Engineer: The target is the bacterial tyrosine recombinase XerC: MMYEDPVHLSRWKSICSIRLKREERNSVKYLTVDGIKAVFEQIDTNTREGRRNLTLLSLMYNLGARVQEMIDLTPSSIRASKPYVIELFGKGAKKRLVPVDDNMMNLLGNYMKEYGLDRPGMDHHPLCFNSWRAKLSNPGITYILHKYASMARIAHPDMVPSTPTPHTFRHSRAMHLLQAGVNLVYIRDLLGHVSVQTTEIYARADSKLKREAIENAYRDIGITEPDVNSWEKDPKLKAFLKGLA

The starting minibinder is: SLEYLRDWLRGMSKEEFVAFLKEQARAAREAGLISEELFRYVMAIRPEDLTPEFREFLIDILEPFFHLILYGND

Predicted structure:
């Protein structure tokens, strides 16, 4: 049996082209792990402010969190016993649980103790606040990152070729998880993306694979007038086509 | 542009790339996102099946997933 889907293939190429055009407007897409470390190395941990800044930026990176999600964190967001997770609320008030390792939890625990956030009655106090005890704003967190990222760019221009933004941190975390072998489904869930688009993308990938399997069957036999049943000699194609029926 | 991601995928050995694909297919099947037929097709791919053209085709298939993860809902 032969499938032909040239219209769907053309639509897939068109969709990919549109998404690529949008991306070309961005400056820095992601930093390496060494680039992230170079930013953290600029933070003076001998000061109380520096210890806060390291904790907040480390947490933002480890969670892959949006700035608004960071701002909304409170002690009640944190599971302080193993397995350690932090609760985030994303777009549409959708909750997700993000695991954190022992090192991040120790850093966060030390921060909370230093700032009195582990005391009774503090469960709903912001984790991210300024010297006036006011909740940090989006520009506030963005400024903190920009400060240290700018210093890192001067110190290590090869690792930090332009000044990263909070979006750069989130993209970098996604890429680092992918490179560490975490699958795309899990990364999607960690980052809090809407799942309805995922089903459509998988359906379109299925259509492309069906088309390529048919084209491979013609190329593999290498004749100008393909045998109608030649796909029956290809176990992969045969199994794939039977699955479509 | 996602060219840096495509370059990362191109830098894998054939064995690494096939292992990467199979891990994505396992996760997608367990999440109910792909059919058993598509899963079996991917699991049957061997490193020796990867011509440069077939590898580029598979990278093109993966790219919308990366785009969703990096730019979705942001």
């Amino acid at each position: 049996m032969m499938y032909e889907d040239p219209v769907h293939l053309s639509r897939w190429k068109s969709i990919c082209s549109i998404r690529l055009k949008r991306e070309e407007r961005n400056s820095v897409k992601y930093l390496t792990v060494d680039g992230i470390k170079a930013v953290f190395e600029q933070i003076d941990t001998n000061t109380r402010e520096g210890r806060r800044n390291l904790t907040l930026l480390s947490l933002m990176y480890n969670l892959g969190a949006r700035v608004q999600e960071m701002i909304d964190l409170t002690p009640s967001s944190i599971r302080a016993s193993k397995p350690y997770v932090i609760e985030l609320f994303g777009k549409g008030a959708k909750k997700r649980l993000v695991p954190v390792d022992d090192n991040m939890m120790n850093l966060l625990g030390n921060y909370m103790k230093e700032y009195g956030l582990d005391r009774p009655g503090m469960d709903h106090h912001p984790l991210c606040f300024n010297s006036w005890r006011a909740k940090l704003s989006n520009p506030g967190i963005t400024y903190i990152l920009h400060k240290y990222a700018s210093m890192a760019r001067i110190a290590h221009p090869d690792m930090v070729p332009s000044t990263p933004t909070p979006h750069t941190f989130r993209h970098s975390r996604a890429m680092h998880l992918l490179q560490a072998g975490v699958n795309l489904v899990y990364i999607r869930d960690l980052l809090g993306h809407v799942s309805v688009q995922t089903t459509e993308i998988y359906a379109r990938a299925d259509s492309k694979l069906k088309r390529e399997a048919i084209e491979n069957a013609y190329r593999d036999i290498g004749i100008t007038e393909p045998d109608v049943n030649s796909w029956e000699k290809d176990p992969k194609l045969k199994a794939f086509l039977k699955g479509l029926a | 542009s996602l060219e840096y991601l495509r370059d990362w995928l191109r830098g894998m050995s054939k064995e690494e790339f096939v292992a990467f694909l199979k891990e994505q297919a396992r996760a997608a099947r367990e999440a109910g996102l792909i059919s058993e037929e598509l899963f079996r097709y991917v699991m049957a791919i061997r490193p020796e099946d990867l011509t440069p053209e077939f590898r580029e085709f598979l990278i093109d298939i993966l790219e919308p997933f990366f785009h969703l993860i990096l730019y979705g809902n942001d």

Analyst: Every structure and binding outcome here is computed, not measured.

Engineer: Is the Tyr71Gly mutant predicted to be the better binder?

Analyst: No, it is predicted comparable, so the starting design remains the parent. Contact with target His171 disappears, while binder Leu68 gains a backbone hydrogen bond to target His193, perhaps compensating.

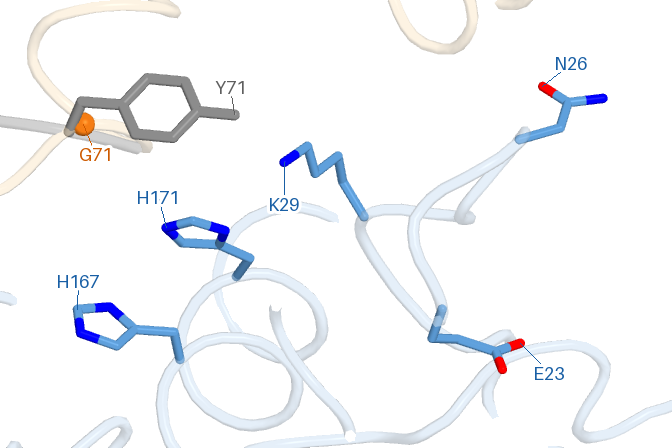
Tyr71Gly near target His171, with the old side chain gray, the new one orange and target residues blue. Throughout, dashed lines are the polar contacts of just the one model drawn; the text follows the consensus of the predictions, so the two can differ.

Engineer: In what direction, if any, would Tyr41His move binding?

Analyst: Predicted binding stays put, as does the parent. This helix 3 residue trades packing against target Ala213 and Phe240 for contact with Gly243 and a hydrogen bond to its backbone, apparently an even exchange.

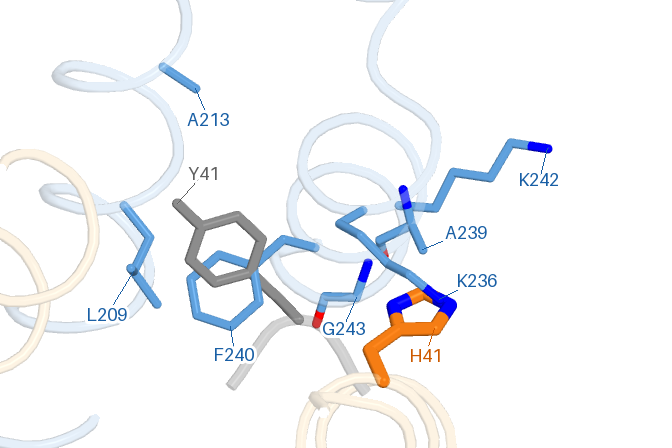
Tyr41His near target Ala213, Phe240 and Gly243.

Engineer: Do Leu58Lys and Leu68Ile together improve affinity?

Analyst: No, predicted affinity drops sharply, and no reliable pose emerges. In the parent's helix 4, Leu58 grazes target Leu209, and Leu68 rests against target Gln197, Thr198 and Ile201. A charge at 58 or branching near the backbone at 68 could unsettle that helix.

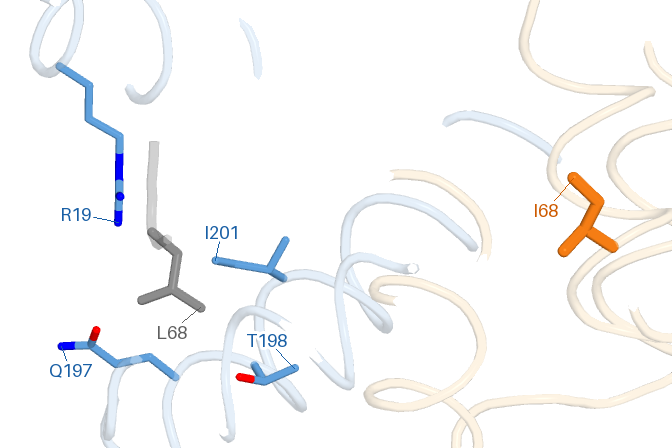
Leu68Ile overlaid on the parent's pose, near target Gln197, Thr198 and Ile201.

Engineer: Is Leu5Phe with Glu23Phe worth pursuing?

Analyst: Yes, it is predicted to bind far better and becomes the parent. In helix 1, Phe5 reaches target Leu178 as well as Met175. In helix 2, Phe23 lies against target Asn183, which glutamate only brushes. The binder shifts, and its Tyr4 gains a hydrogen bond to target His171. Broader nonpolar coverage may help, but neither mutation can be credited alone.

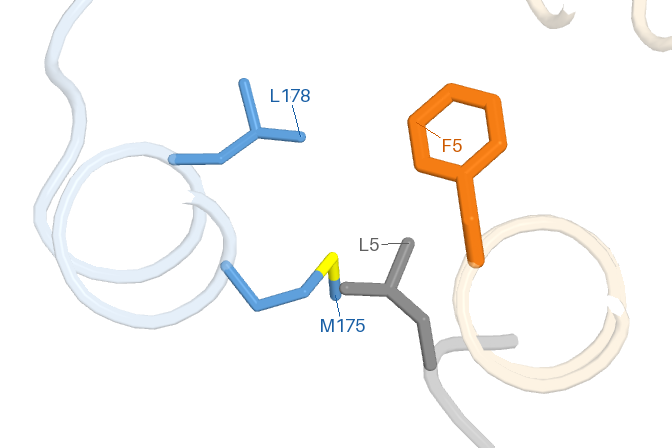
Leu5Phe beside target Met175 and Leu178.

Engineer: What is the expected outcome of Ala19Trp with Ile69Phe?

Analyst: Binding is likely much impaired, so both are dropped. Binder position 19 makes no lasting contact either way. Ile69, in helix 4, nestles among target Leu184, Ile187, Arg188 and Leu191, with a backbone hydrogen bond to Arg170. Phenylalanine loses that bond and exchanges Ile187 and Leu191 for target Val185, Thr198 and Tyr202, suggesting the ring fits the original site poorly.

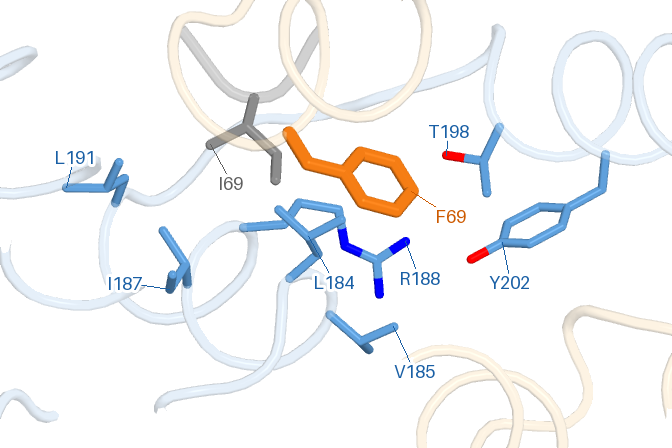
Ile69Phe among target Leu184, Ile187, Arg188, Leu191 and Tyr202.

Engineer: How would Tyr71Trp change the interaction?

Analyst: It is predicted to weaken it, so tyrosine stays. At the end of helix 4, tryptophan still touches target His171 but loses tyrosine's hydrogen bond to it. Glycine is tolerated in the starting design, which lacks that bond, so the cost may reflect either the lost bond or added bulk.

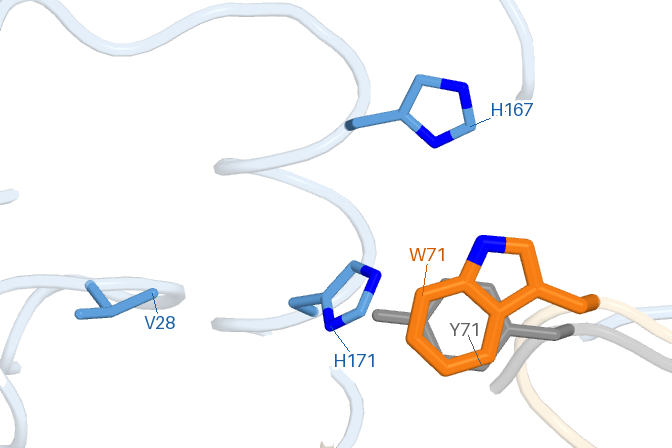
Tyr71Trp beside target His167 and His171.

Engineer: Is Pro64Gly predicted to bind better?

Analyst: Yes, it is predicted better and becomes the parent. Position 64 loses contact with target Ile201, and the binder resettles. Its Ala28, Leu33 and Ile34 leave target Tyr202, while its Phe23, Ala27 and Leu38 meet target Gly181, Val185 and Phe240, respectively. Removing a rigid proline may let helix 4 sit more comfortably.

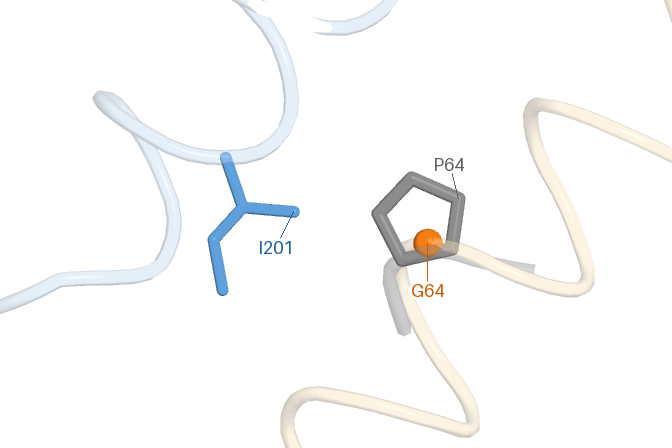
Pro64Gly near target Ile201, with the old binder overlaid on the new pose.

Engineer: Which way, if any, would Asp74Trp move binding?

Analyst: Predicted binding holds level, and the parent stands. The binder's last residue gives up its salt bridge with target Arg66 but still lies against it, and gains a possibly offsetting backbone hydrogen bond to target Lys91.

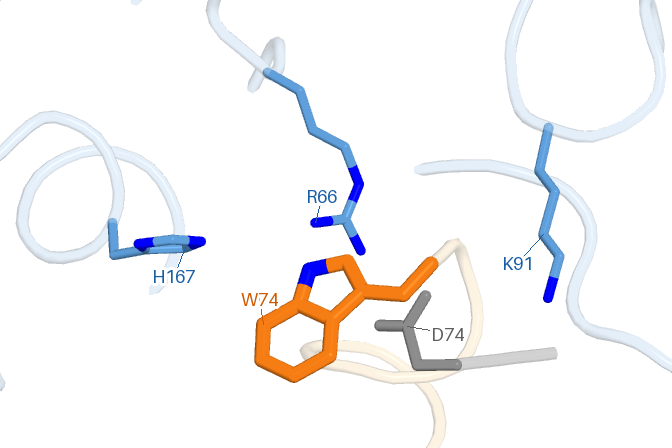
Asp74Trp near target Arg66 and Lys91.

Engineer: Does combining Phe54Met, Phe65Trp and Phe66Arg improve affinity?

Analyst: No, predicted affinity falls steeply, without a trustworthy pose. The parent's Phe54 has no stable contact, but its Phe65 meets target Leu184 and Arg188, and its Phe66 covers target Ala174, Met175 and Leu184. Putting arginine on that nonpolar patch is a plausible cause, though not an isolated one.

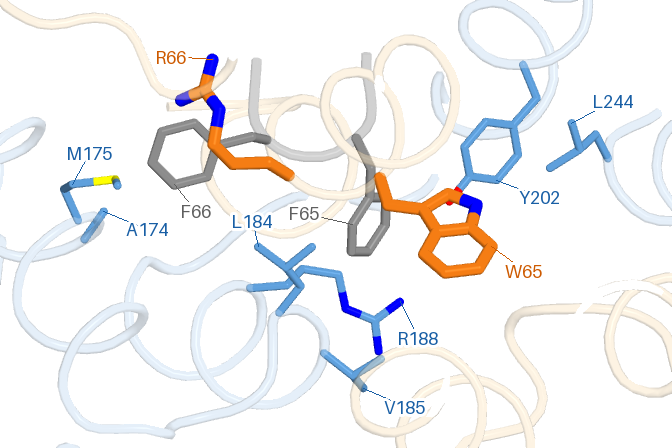
Phe66Arg and Phe65Trp overlaid on the parent's pose, near target Ala174, Met175, Leu184 and Arg188.

Engineer: Is the mutant with Asp60Asn, Leu62Ile and Phe66Leu worth pursuing?

Analyst: No, it is predicted to bind far worse. Along helix 4, position 60 still lacks a steady contact and 62 still grazes target Leu184. Leu66 keeps target Leu184 but loses Ala174 and Met175. The patch may need phenylalanine's reach as well as its nonpolar character, although the other mutations could contribute.

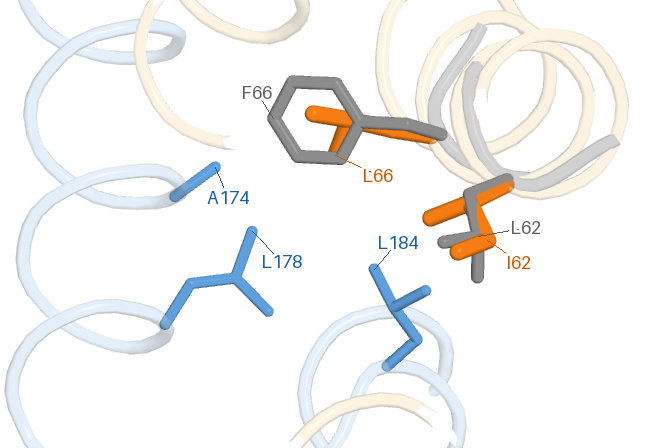
Phe66Leu and Leu62Ile near target Ala174 and Leu184, with the old binder overlaid on the new pose.

Engineer: What outcome is expected for Ile69Thr?

Analyst: Binding is likely far weaker than the parent's. Threonine keeps target Ile187 and Arg188 but loses Leu184 and Leu191, and binder residues 69 and 70 both lose backbone hydrogen bonds to target Arg170. Taken with the phenylalanine mutant, this suggests the site needs both isoleucine's shape and its hydrophobicity.

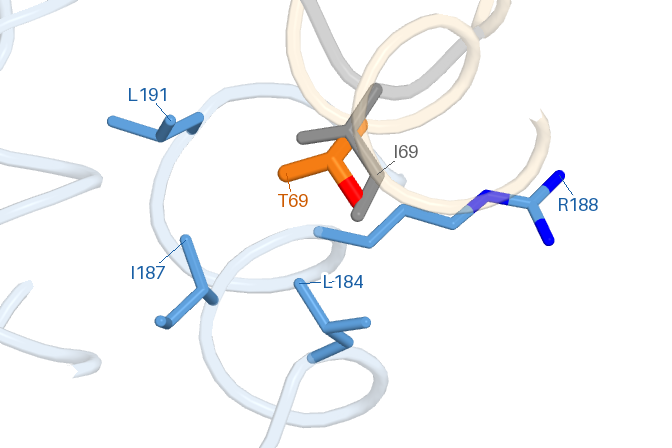
Ile69Thr among target Leu184, Ile187, Arg188 and Leu191, with the old binder overlaid on the new pose.

Engineer: How would Phe57Ile change the interaction?

Analyst: No real change is predicted, so the parent stays. This helix 4 position loses its contact with target Leu241, which seems dispensable.

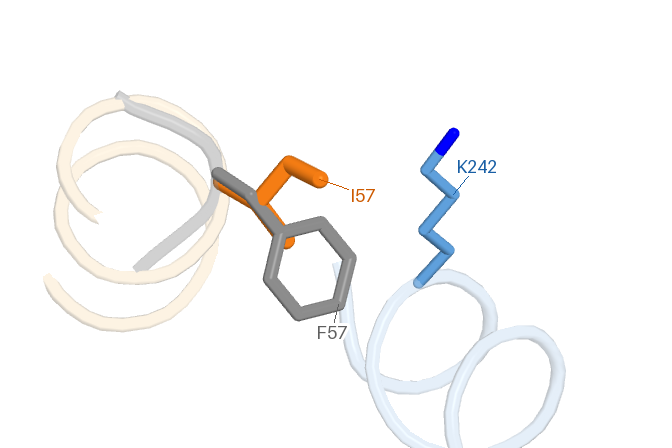
Phe57Ile near target Lys242, with the old binder overlaid on the new pose.

Engineer: Are Phe23Ser, Ala27Val and Phe57Ala together predicted to make a better binder?

Analyst: Yes, this mutant is predicted better and becomes the parent. Ser23 replaces packing against target Gly181 and Asn183 with a backbone hydrogen bond to Asn183, which binder Gln24 now also bonds. The larger Val27 adds target Tyr186 to Asn183 and Val185, while Ala57 releases target Leu241. A closer fit of helix 2 may explain the gain, though individual contributions are unresolved.

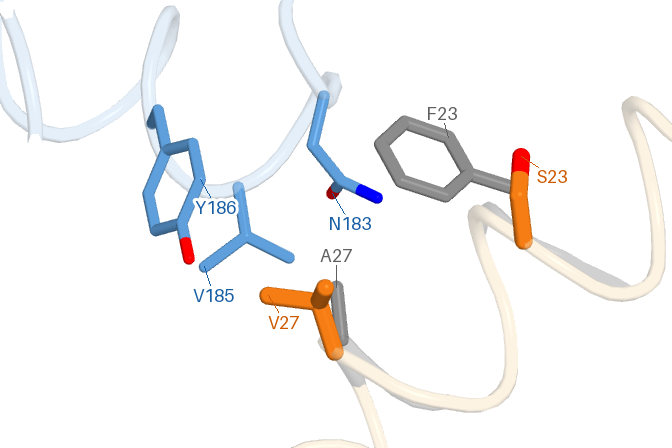
Ala27Val and Phe23Ser near target Asn183, Val185 and Tyr186, with the old binder overlaid on the new pose.

Engineer: In what direction, if any, would Phe5Asn, Val27Thr and Leu33Lys move binding?

Analyst: Sharply downward in the prediction, with no dependable pose. Each makes a nonpolar contact residue polar or charged: Phe5 against target Met175 and Leu178, Val27 against target Val185 and Tyr186, and loop residue Leu33 against target Val185 and Arg188. Lost hydrophobic packing is a likely reason, and lysine might also repel Arg188.

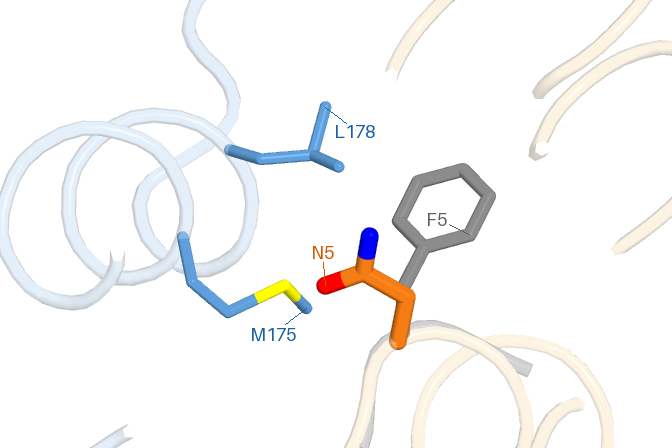
Phe5Asn overlaid on the parent's pose, near target Met175 and Leu178.

Engineer: Do Ser23Leu and Gln24Arg improve affinity?

Analyst: No, predicted affinity drops greatly, and the binder's placement is uncertain. In the parent, both positions hydrogen-bond to target Asn183, and Gln24 also bonds to the backbone of target Leu184. Since position 23 accommodates bulky phenylalanine in earlier parents, losing the glutamine is the likelier cause.

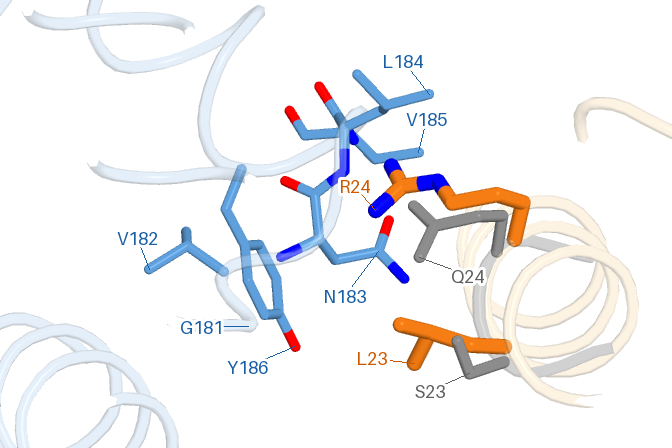
Gln24Arg and Ser23Leu overlaid on the parent's pose, near target Asn183 and Leu184.

Engineer: Is Leu33Ile worth pursuing?

Analyst: Not for binding, which is predicted unchanged, so leucine stays. Isoleucine keeps target Val185, loses Arg188 and gains a backbone hydrogen bond to Thr198, apparently a balanced trade.

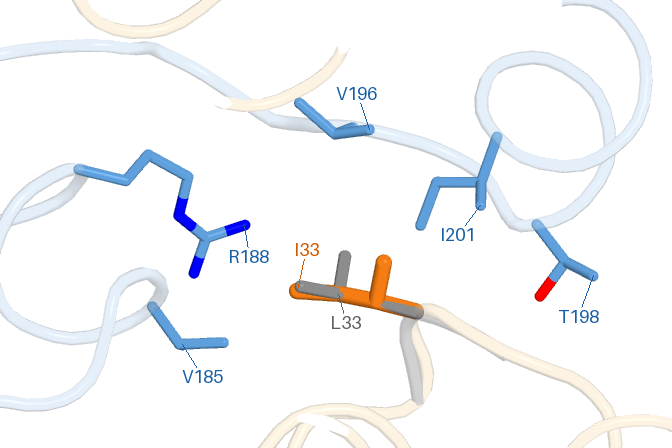
Leu33Ile near target Val185, Arg188 and Thr198, with the old binder overlaid on the new pose.

Engineer: Which design is best overall?

Analyst: The one carrying Leu5Phe, Glu23Ser, Ala27Val, Phe57Ala and Pro64Gly. It is predicted to bind far better than the start, with a confidently modelled interface: SLEYFRDWLRGMSKEEFVAFLKSQARVAREAGLISEELFRYVMAIRPEDLTPEFREALIDILEGFFHLILYGND

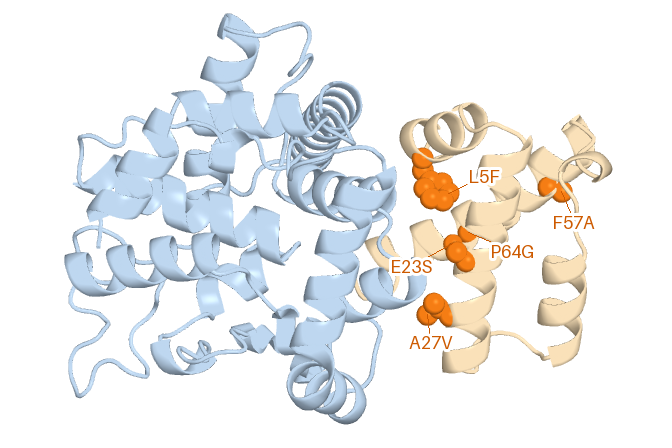
The final complex, with the target pale blue, the binder pale orange and side chains that differ from the start as orange spheres.

Engineer: What does this target want from a binder?

Analyst: The predictions favor well-fitted nonpolar side chains: aromatics at binder positions 4, 5, 8, 20 and 66 around target Met175 and Leu178, Phe65 against target Leu184, and isoleucine at 69 reaching target Ile187 and Leu191. Along target Asn183 to Tyr186, they favor the binder's Ser23, Gln24 and Val27 together, combining hydrogen bonds with compact packing. Binder Tyr4 and Tyr71 supply hydrogen bonds to target His171, and glycine is preferred over proline at 64.

Binder positions 41, 57 and 74 appear more forgiving. The predictions argue against threonine at 69 and tryptophan at 71. With less certainty, because the mutations come in groups, they also discourage a ring at 69, replacing Phe66 or Gln24, and putting polar or charged side chains on the nonpolar contacts.